The starting design is a 77-residue minibinder whose two helices lie across the strands and loops of a MORN repeat variant from Deltaproteobacteria bacterium ADurb.Bin135. The target sequence may be a single domain of that protein.

Target sequence: MIKAIFISFTLTGIFFSSSLFAETRIYDNNYKLKYRIKEDGRIYDKDYKPKGRIEDIRIYDENYNLKYRIDGDKIYDKNYNLKNRIDGDKIYDKNYNLKGRIEKKR

Starting design: SEKEKKIKELEKQIKALKKERDKLEKKLDSLKAKEKKSSGAEKRTVKQQILVVPEQYEQVEDQLEEAYEELEEVKAQ

Here is the predicted structure of the unmutated complex.
């Protein structure tokens, strides 16, 4: 029951539900901003330099190269190696080490 | 023009906000280092500051978001 509550958000829903928020922010373990994600899927760094985009379940870099795939609460690289796990607002690596967090503003 | 004047004002504001963010990032780094070295009452004080400084940092990021959004609007006029 508790785990089901924390898994209720799909990673796709986290990023694309930002239409209720101005931007979604990704912070590292030291509370520093790494990425800003706009409601239309554009990904910027903390200084609004383009870094890529999210289209449905795919994450591309700024040159339109596929970098990652989203499958539920997991992020894989283009070769289907697991890179990250999402649990609520927290981002883990494949070994469950905490790497960052997600914050939706407004 | 009024448009160009407003753009310059927003760019100056953004530069100042980025400078403030840099100061807060350095403060976060210093506090994390001090937390590792400290004990007792000093460690509790540092931990309280670590609760506050991230909130100040997020407020600067909110102001940066607002400034960049306004800059885009002005440029689109």
């Amino acid at each position: 029951m508790i785990k089901a509550i924390f898994i209720s958000f799909t990673l796709t829903g986290i990023f694309f539900s930002s239409s209720l928020f101005a931007e979604t922010r990704i912070y590292d373990n030291n509370y520093k901003l790494k990425y800003r994600i706009k409601e239309d899927g554009r990904i910027y760094d903390k200084d609004y330099k383009p870094k890529g985009r999210i289209e449905d379940i795919r994450i591309y870099d700024e040159n339109y190269n596929l970098k990652y795939r989203i499958d539920g609460d997991k992020i894989y690289d283009k070769n289907y190696n697991l890179k990250n796990r999402i649990d609520g607002d927290k981002i883990y690596d494949k070994n469950y080490n905490l790497k960052g967090r997600i914050e939706k503003k407004r | 023009s009024e448009k160009e004047k407003k753009i310059k004002e927003l760019e100056k504001q953004i530069k100042a906000l980025k400078k403030e963010r840099d100061k807060l990032e350095k403060k976060l780094d210093s506090l994390k280092a001090k937390e590792k070295k400290s004990s007792g009452a000093e460690k509790r004080t540092v931990k309280q500051q670590i609760l506050v400084v991230p909130e100040q940092y997020e407020q600067v990021e909110d102001q940066l978001e607002e400034a960049y959004e306004e800059l885009e609007e002005v440029k689109a006029q």

None of these binders has been made or assayed, and all structures and binding effects are predictions.

Helix 1 meets the target's loops, where binder R21, E25 and D29 form salt bridges with target D47, K46 and K32, respectively. On helix 2, binder P54 rests against target Y31, Y57 against target Y27, K32 and L33, and Y68 against target Y48. The binder's acidic E61, D62, E65 and E69 engage a basic surface formed by target R25, R36, K38 and K105.

## Mutant 1: R21→K

Binder R21 pairs with target D47 and hydrogen-bonds to the backbone of target K46, close to the positive charges of K46 and R36. Lysine here is predicted to be harmful, and the mutant cannot be placed reliably on the target. Since the charge is unchanged, arginine's reach and multiple hydrogen-bond donors probably matter.

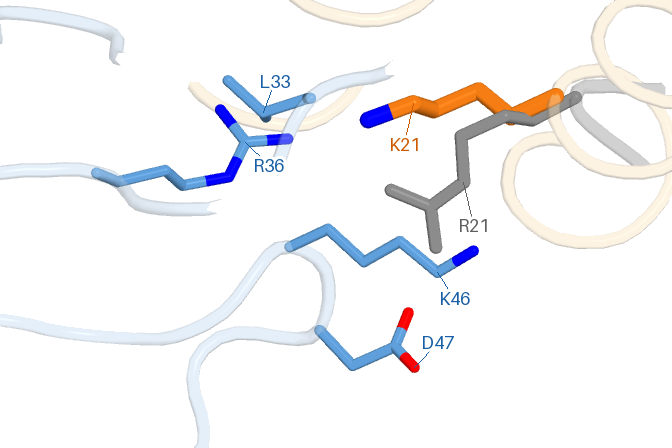
R21→K is overlaid on the earlier pose, with the old side chain gray, the new one orange, and target L33, R36, K46 and D47 blue. Only one of the repeated predictions is pictured each time, with dashes for its possible hydrogen bonds; some don't hold up in repeat predictions, and the text doesn't count them.

## Mutant 2: L28→R

Arginine replaces binder L28, a helix 1 residue that only grazes target N30 and Y31. The calculation disfavors the change and yields no dependable binding arrangement. A long, positive side chain may be poorly suited to a loop that already carries target K32.

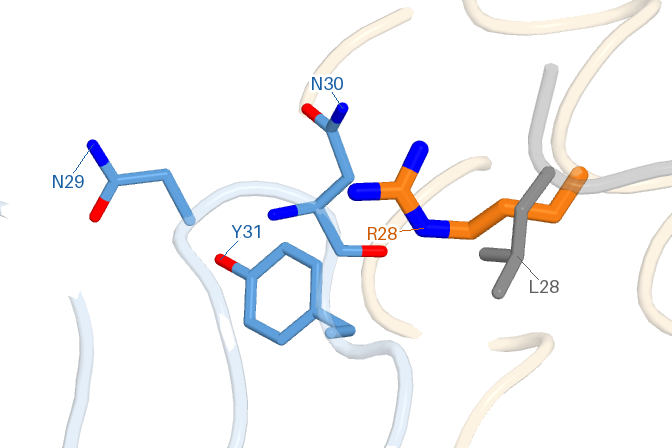
L28→R is overlaid on the earlier pose beside target N29, N30 and Y31.

## Mutant 3: E25→K

This mutation reverses the charge of binder E25, which lies against target K32 and forms a salt bridge with target K46. The modelled interface deteriorates, and the starting design remains the current lead. The mutant's placement is uncertain, but repulsion from the two target lysines is a likely cause.

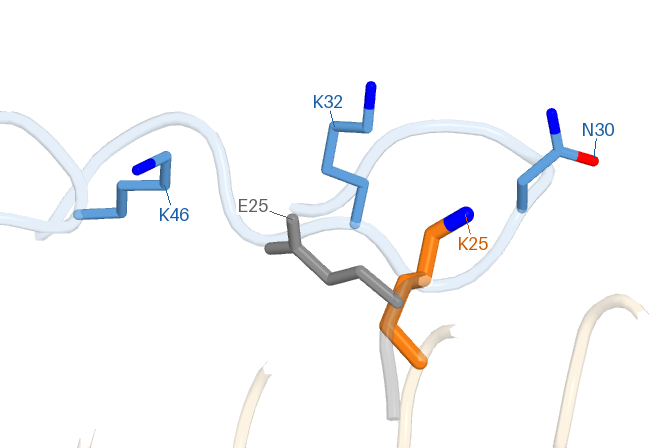
E25→K is shown with target N30, K32 and K46.

## Mutant 4: K32→V

The binder's own K32, on helix 1, makes only marginal contact with target N29 and N30. With valine in its place, the modelled interface improves greatly, and this mutant becomes the current lead. Binder V32, L28 and I50 all now meet target Y31. Removing a long, charged side chain plausibly lets that ring settle among the nonpolar residues of both helices.

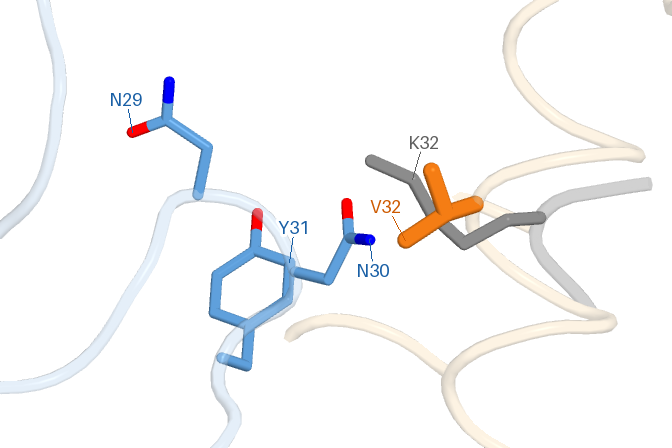
Binder K32→V is shown with target N29, N30 and Y31.

## Mutant 5: I50→L and E61→D

On helix 2, binder I50 touches target Y31. Binder E61 contacts target L33, pairs with R36 and has a backbone hydrogen bond to R25. The calculation favors the double mutant, and both mutations are carried forward.

L50 stays against Y31, while D61 keeps the glutamate's contacts and adds a hydrogen bond to target Y27 and a backbone hydrogen bond to R36. The shorter acid may allow a closer fit, although this mutant cannot separate the two contributions.

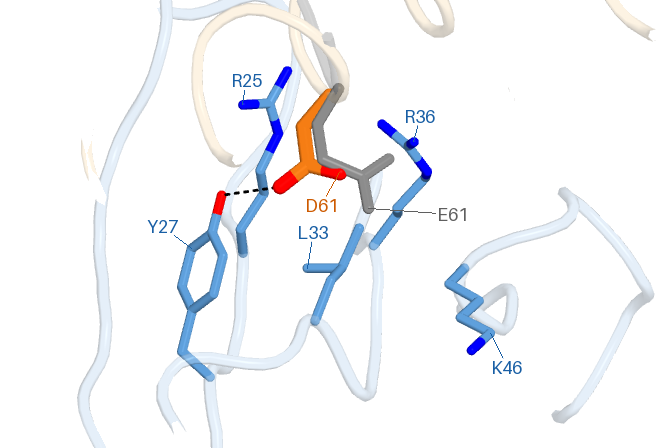
E61→D is shown with target R25, Y27, L33, R36 and K46.

## Mutant 6: R21→Q

Neutral glutamine replaces binder R21, the partner of target D47 and the K46 backbone. The mutation is predicted to be harmful. Q21 only brushes the target, and binder K18 trades its salt bridge to D47 for a hydrogen bond to that residue's backbone. New contacts from binder D22 and E25 to target K46 apparently cannot make up for the arginine.

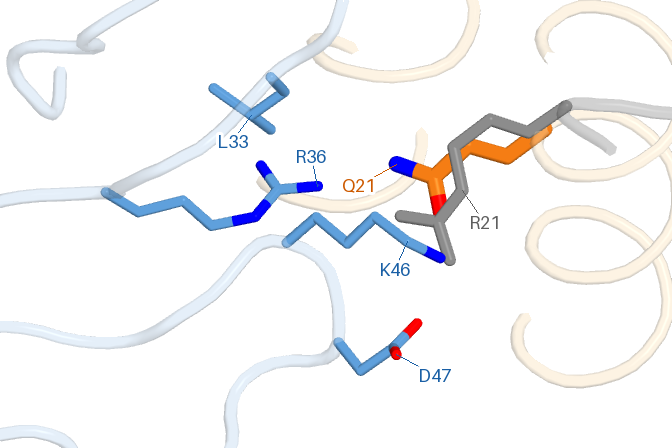
R21→Q is shown with target L33, R36, K46 and D47.

## Mutant 7: K27→Q

Binder K27, on helix 1, has no persistent contact with the target. Changing it to glutamine leaves the modelled interface about the same, and the current lead is retained. Q27 finds no partner either, which probably explains the indifference.

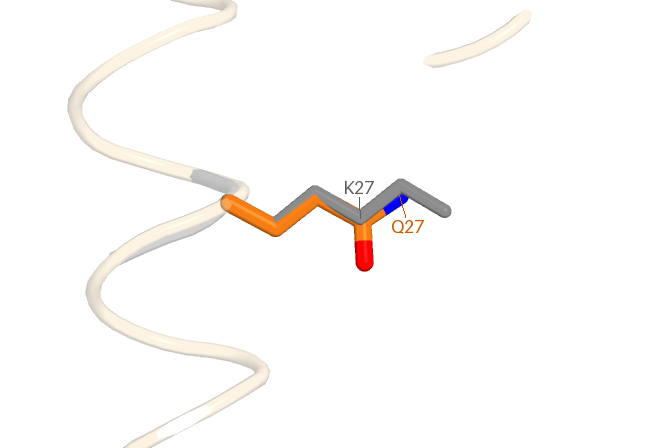
K27→Q is shown with the earlier binder overlaid on the new pose and no target residue close enough to draw.

## Mutant 8: K47→H

Histidine replaces binder K47, a helix 2 residue that also lacks a regular target partner. The change is predicted to be harmless, but brings no gain and is not kept. H47 remains out of steady contact, suggesting that the position lies outside the working interface.

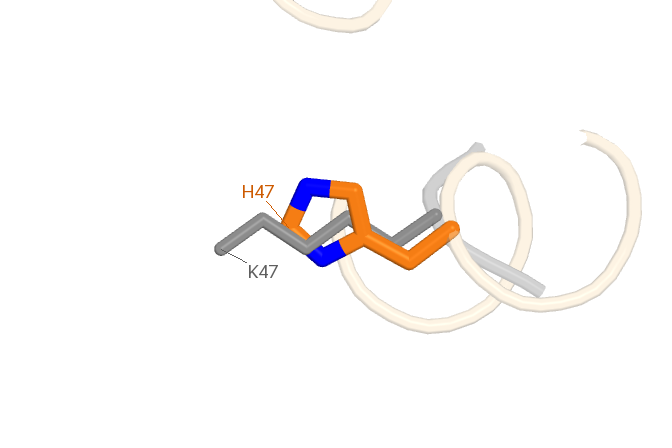
K47→H is shown with no target residue close enough to draw.

## Mutant 9: K47→H and P54→H

The same mutation at the unengaged K47 is combined with histidine at binder P54, which rests on target Y31. The modelled interface deteriorates sharply.

H47 skims Y31, while H54 contacts target Y27 and Y31 and hydrogen-bonds to the Y31 backbone. However, binder V32 loses Y31, and binder E58 loses target Y27 and its salt bridge to R101. Because K47→H alone is neutral, H54 is the likely cause, its polar ring perhaps displacing neighboring contacts.

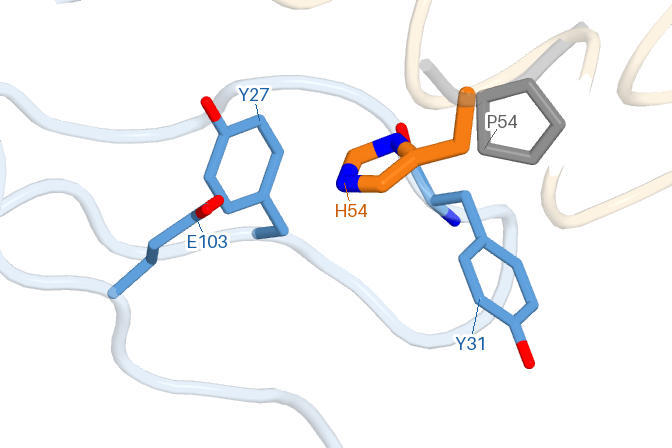
P54→H is shown with target Y27, Y31 and E103.

## Mutant 10: L50→I and E72→F

Binder L50, which touches target Y31, reverts to isoleucine, and binder E72, which has no stable partner, becomes phenylalanine. The pair is disfavored by the calculation. I50 still meets Y31 and F72 reaches target Y48, so the contacts do not explain the decline or show which mutation causes it.

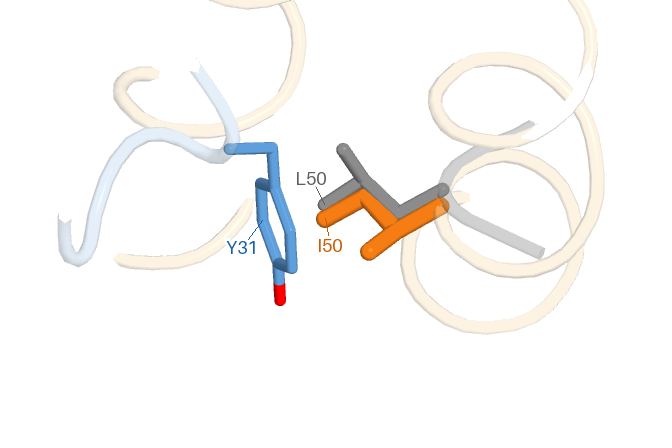
L50→I is shown with target Y31.

## Mutant 11: D29→S and L64→P

Binder D29 forms a salt bridge with target K32, whereas binder L64 lightly touches target R36 and Y48. Replacing them with serine and proline is predicted to be very harmful, and no reliable complex emerges. Serine gives up the charge, and proline, which lacks a backbone amide hydrogen, may distort helix 2. Either or both could be responsible.

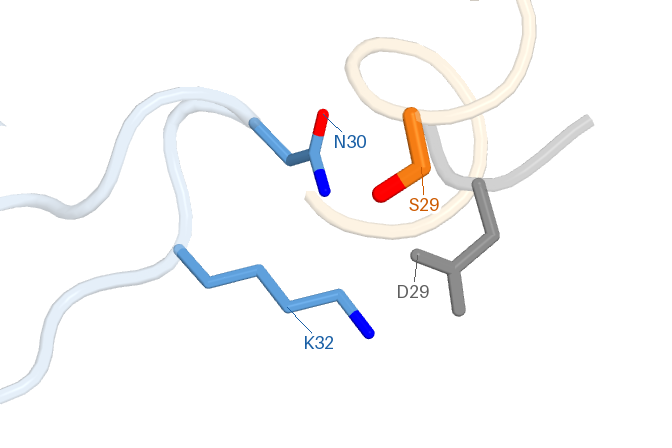
D29→S is shown with target N30 and K32.

## Mutant 12: E72→F

Phenylalanine now replaces the unpaired binder E72 on its own. The calculation shows no clear preference, so the current lead stands. F72 lies against target Y48 and binder Y68 gains packing with target D47, perhaps offset by the loss of the salt bridge between binder D61 and target R36. This neutral result points to L50→I as the liability in mutant 10.

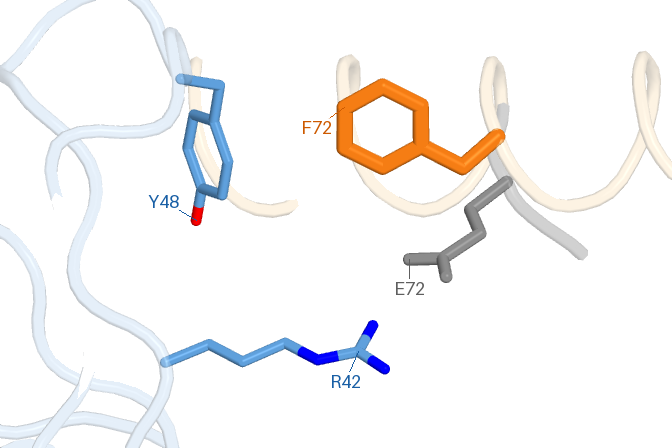
E72→F is shown with target R42 and Y48.

## Mutant 13: E58→Q and Y68→F

Binder E58 contacts target Y27 and pairs with R101, near the like charge of target E103. Binder Y68 lies against target Y48 and hydrogen-bonds to the D47 backbone. With both mutated, the modelled interface deteriorates. Q58 and F68 preserve the packing, but the salt bridge and hydrogen bond disappear, suggesting that at least one of these polar links is valuable.

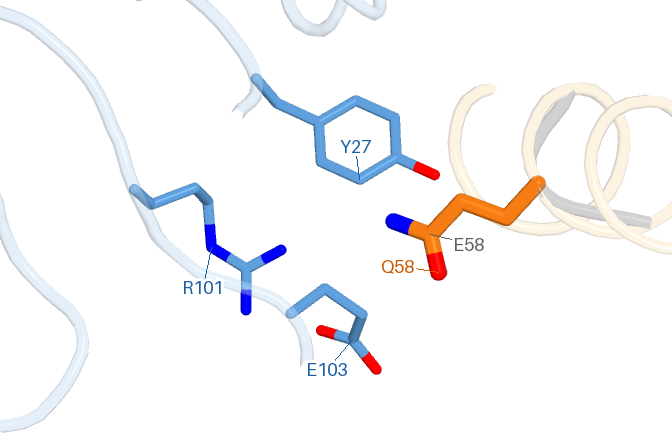
E58→Q is shown with target Y27, R101 and E103, with the earlier binder overlaid on the new pose.

## Mutant 14: V32→A

Binder V32, one of the residues around target Y31, is shortened to alanine. This is predicted to be harmless, though valine stays in the current lead. A32 just reaches target N30, binder L50 loses Y31, and binder D29 gains a hydrogen bond to N30. The earlier benefit at position 32 therefore probably owes more to removing lysine than to valine's own packing.

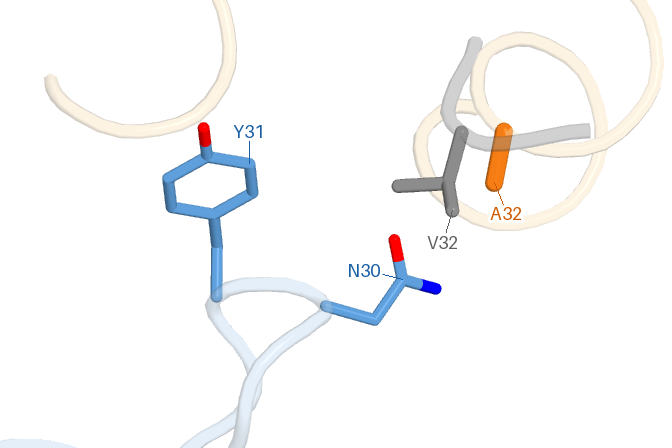
V32→A is shown with target N30 and Y31.

## Mutant 15: K18→N and P54→I

Asparagine replaces binder K18, which pairs with target D47, and isoleucine replaces binder P54 beside target Y31. The modelled interface holds roughly steady, and neither mutation is adopted. N18 nearly loses D47, I54 maintains contact with Y31, and binder E72 gains a salt bridge to target R42. An aliphatic residue seems to suit position 54 better than histidine, although opposing effects could be cancelling.

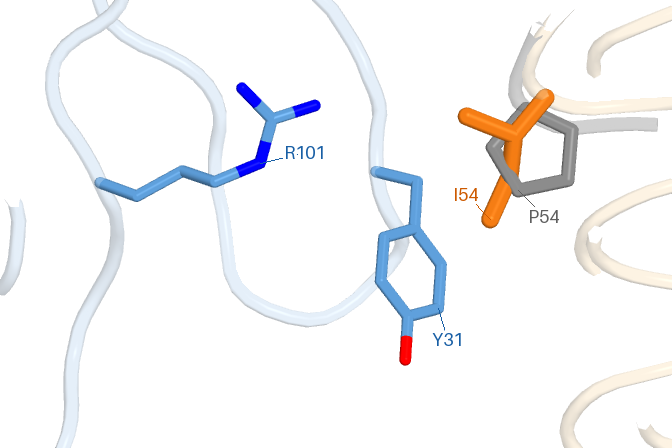
P54→I is shown with target Y31 and R101.

## Mutant 16: D61→Y

Tyrosine replaces binder D61, which links target R25, Y27, L33 and R36. The calculation strongly disfavors it. Y61 retains R25 and L33 and extends to target K46 and Y48, but gives up the bonds to Y27 and R36. Binder K18 also loses target D47. A bulky, neutral ring appears to be a poor substitute for a compact acid in this polar network.

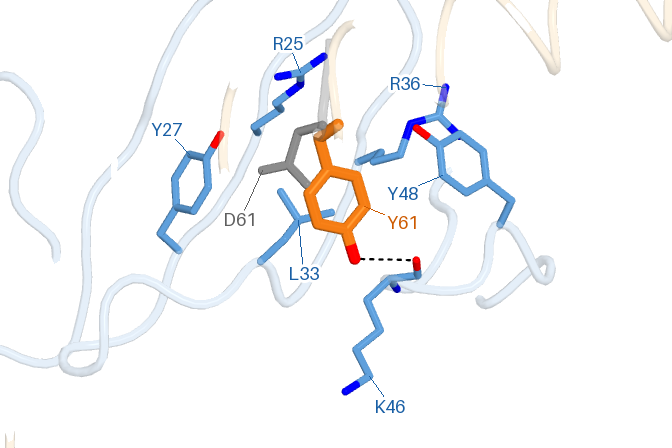
D61→Y is shown with target R25, Y27, L33, R36, K46 and Y48.

## Mutant 17: L28→R and E72→H

In the current lead, binder L28 sits against target Y31, while binder E72 has no lasting contact. Mutating both causes a large deterioration in the modelled interface.

Neither new residue engages the target, and the binder shifts. Its V32 and E25 lose their packing against target Y31 and K32, its E58 pairs with target R25 and K105, and its D61 approaches the like-charged target E23. Arginine is the likelier cause, given mutant 2, but E72→H is not examined alone.

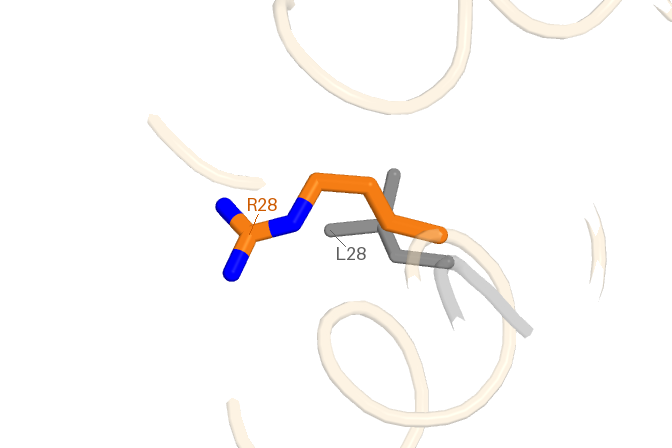
L28→R is shown with the earlier binder overlaid on the new pose and no target residue close enough to draw.

## The final design and the target's preferences

The best design is mutant 5, which carries K32→V, I50→L and E61→D. The calculation favors it strongly over the starting design and predicts its interface with confidence.

Final design: SEKEKKIKELEKQIKALKKERDKLEKKLDSLVAKEKKSSGAEKRTVKQQLLVVPEQYEQVDDQLEEAYEELEEVKAQ

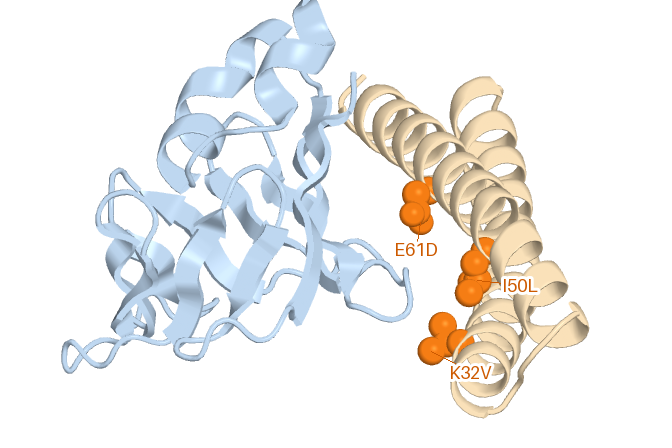
The final complex is shown with the target pale blue, the binder pale orange and the side chains that differ from the start as orange spheres.

The predictions favor a nonpolar cradle for target Y31, built from binder positions 28, 32, 50 and 54. Leucine suits 28 and appears preferable to isoleucine at 50. Position 32 accepts a small, uncharged valine or alanine, and 54 takes proline or, apparently, isoleucine. Binder Y57 and Y68 supply further aromatic packing, although Y57 is never varied.

Elsewhere, the calculation favors complementary charges with suitable geometry. These include arginine at binder position 21 for target D47, glutamate at 25 for target K46, and an acid at 61 for target R36, where aspartate also bonds to target Y27. Binder acids at 29, 58, 62, 65 and 69 complete the modelled salt bridges, though their individual value is not isolated. The single substitutions at binder positions 27, 47 and 72 make little difference.

The predictions argue against lysine or glutamine at binder position 21, positive charge at 25, 28 or 32, histidine at 54 and tyrosine at 61. On the weaker evidence of paired mutations, they also favor keeping proline out of position 64 and preserving the polar groups of binder D29, E58 and Y68.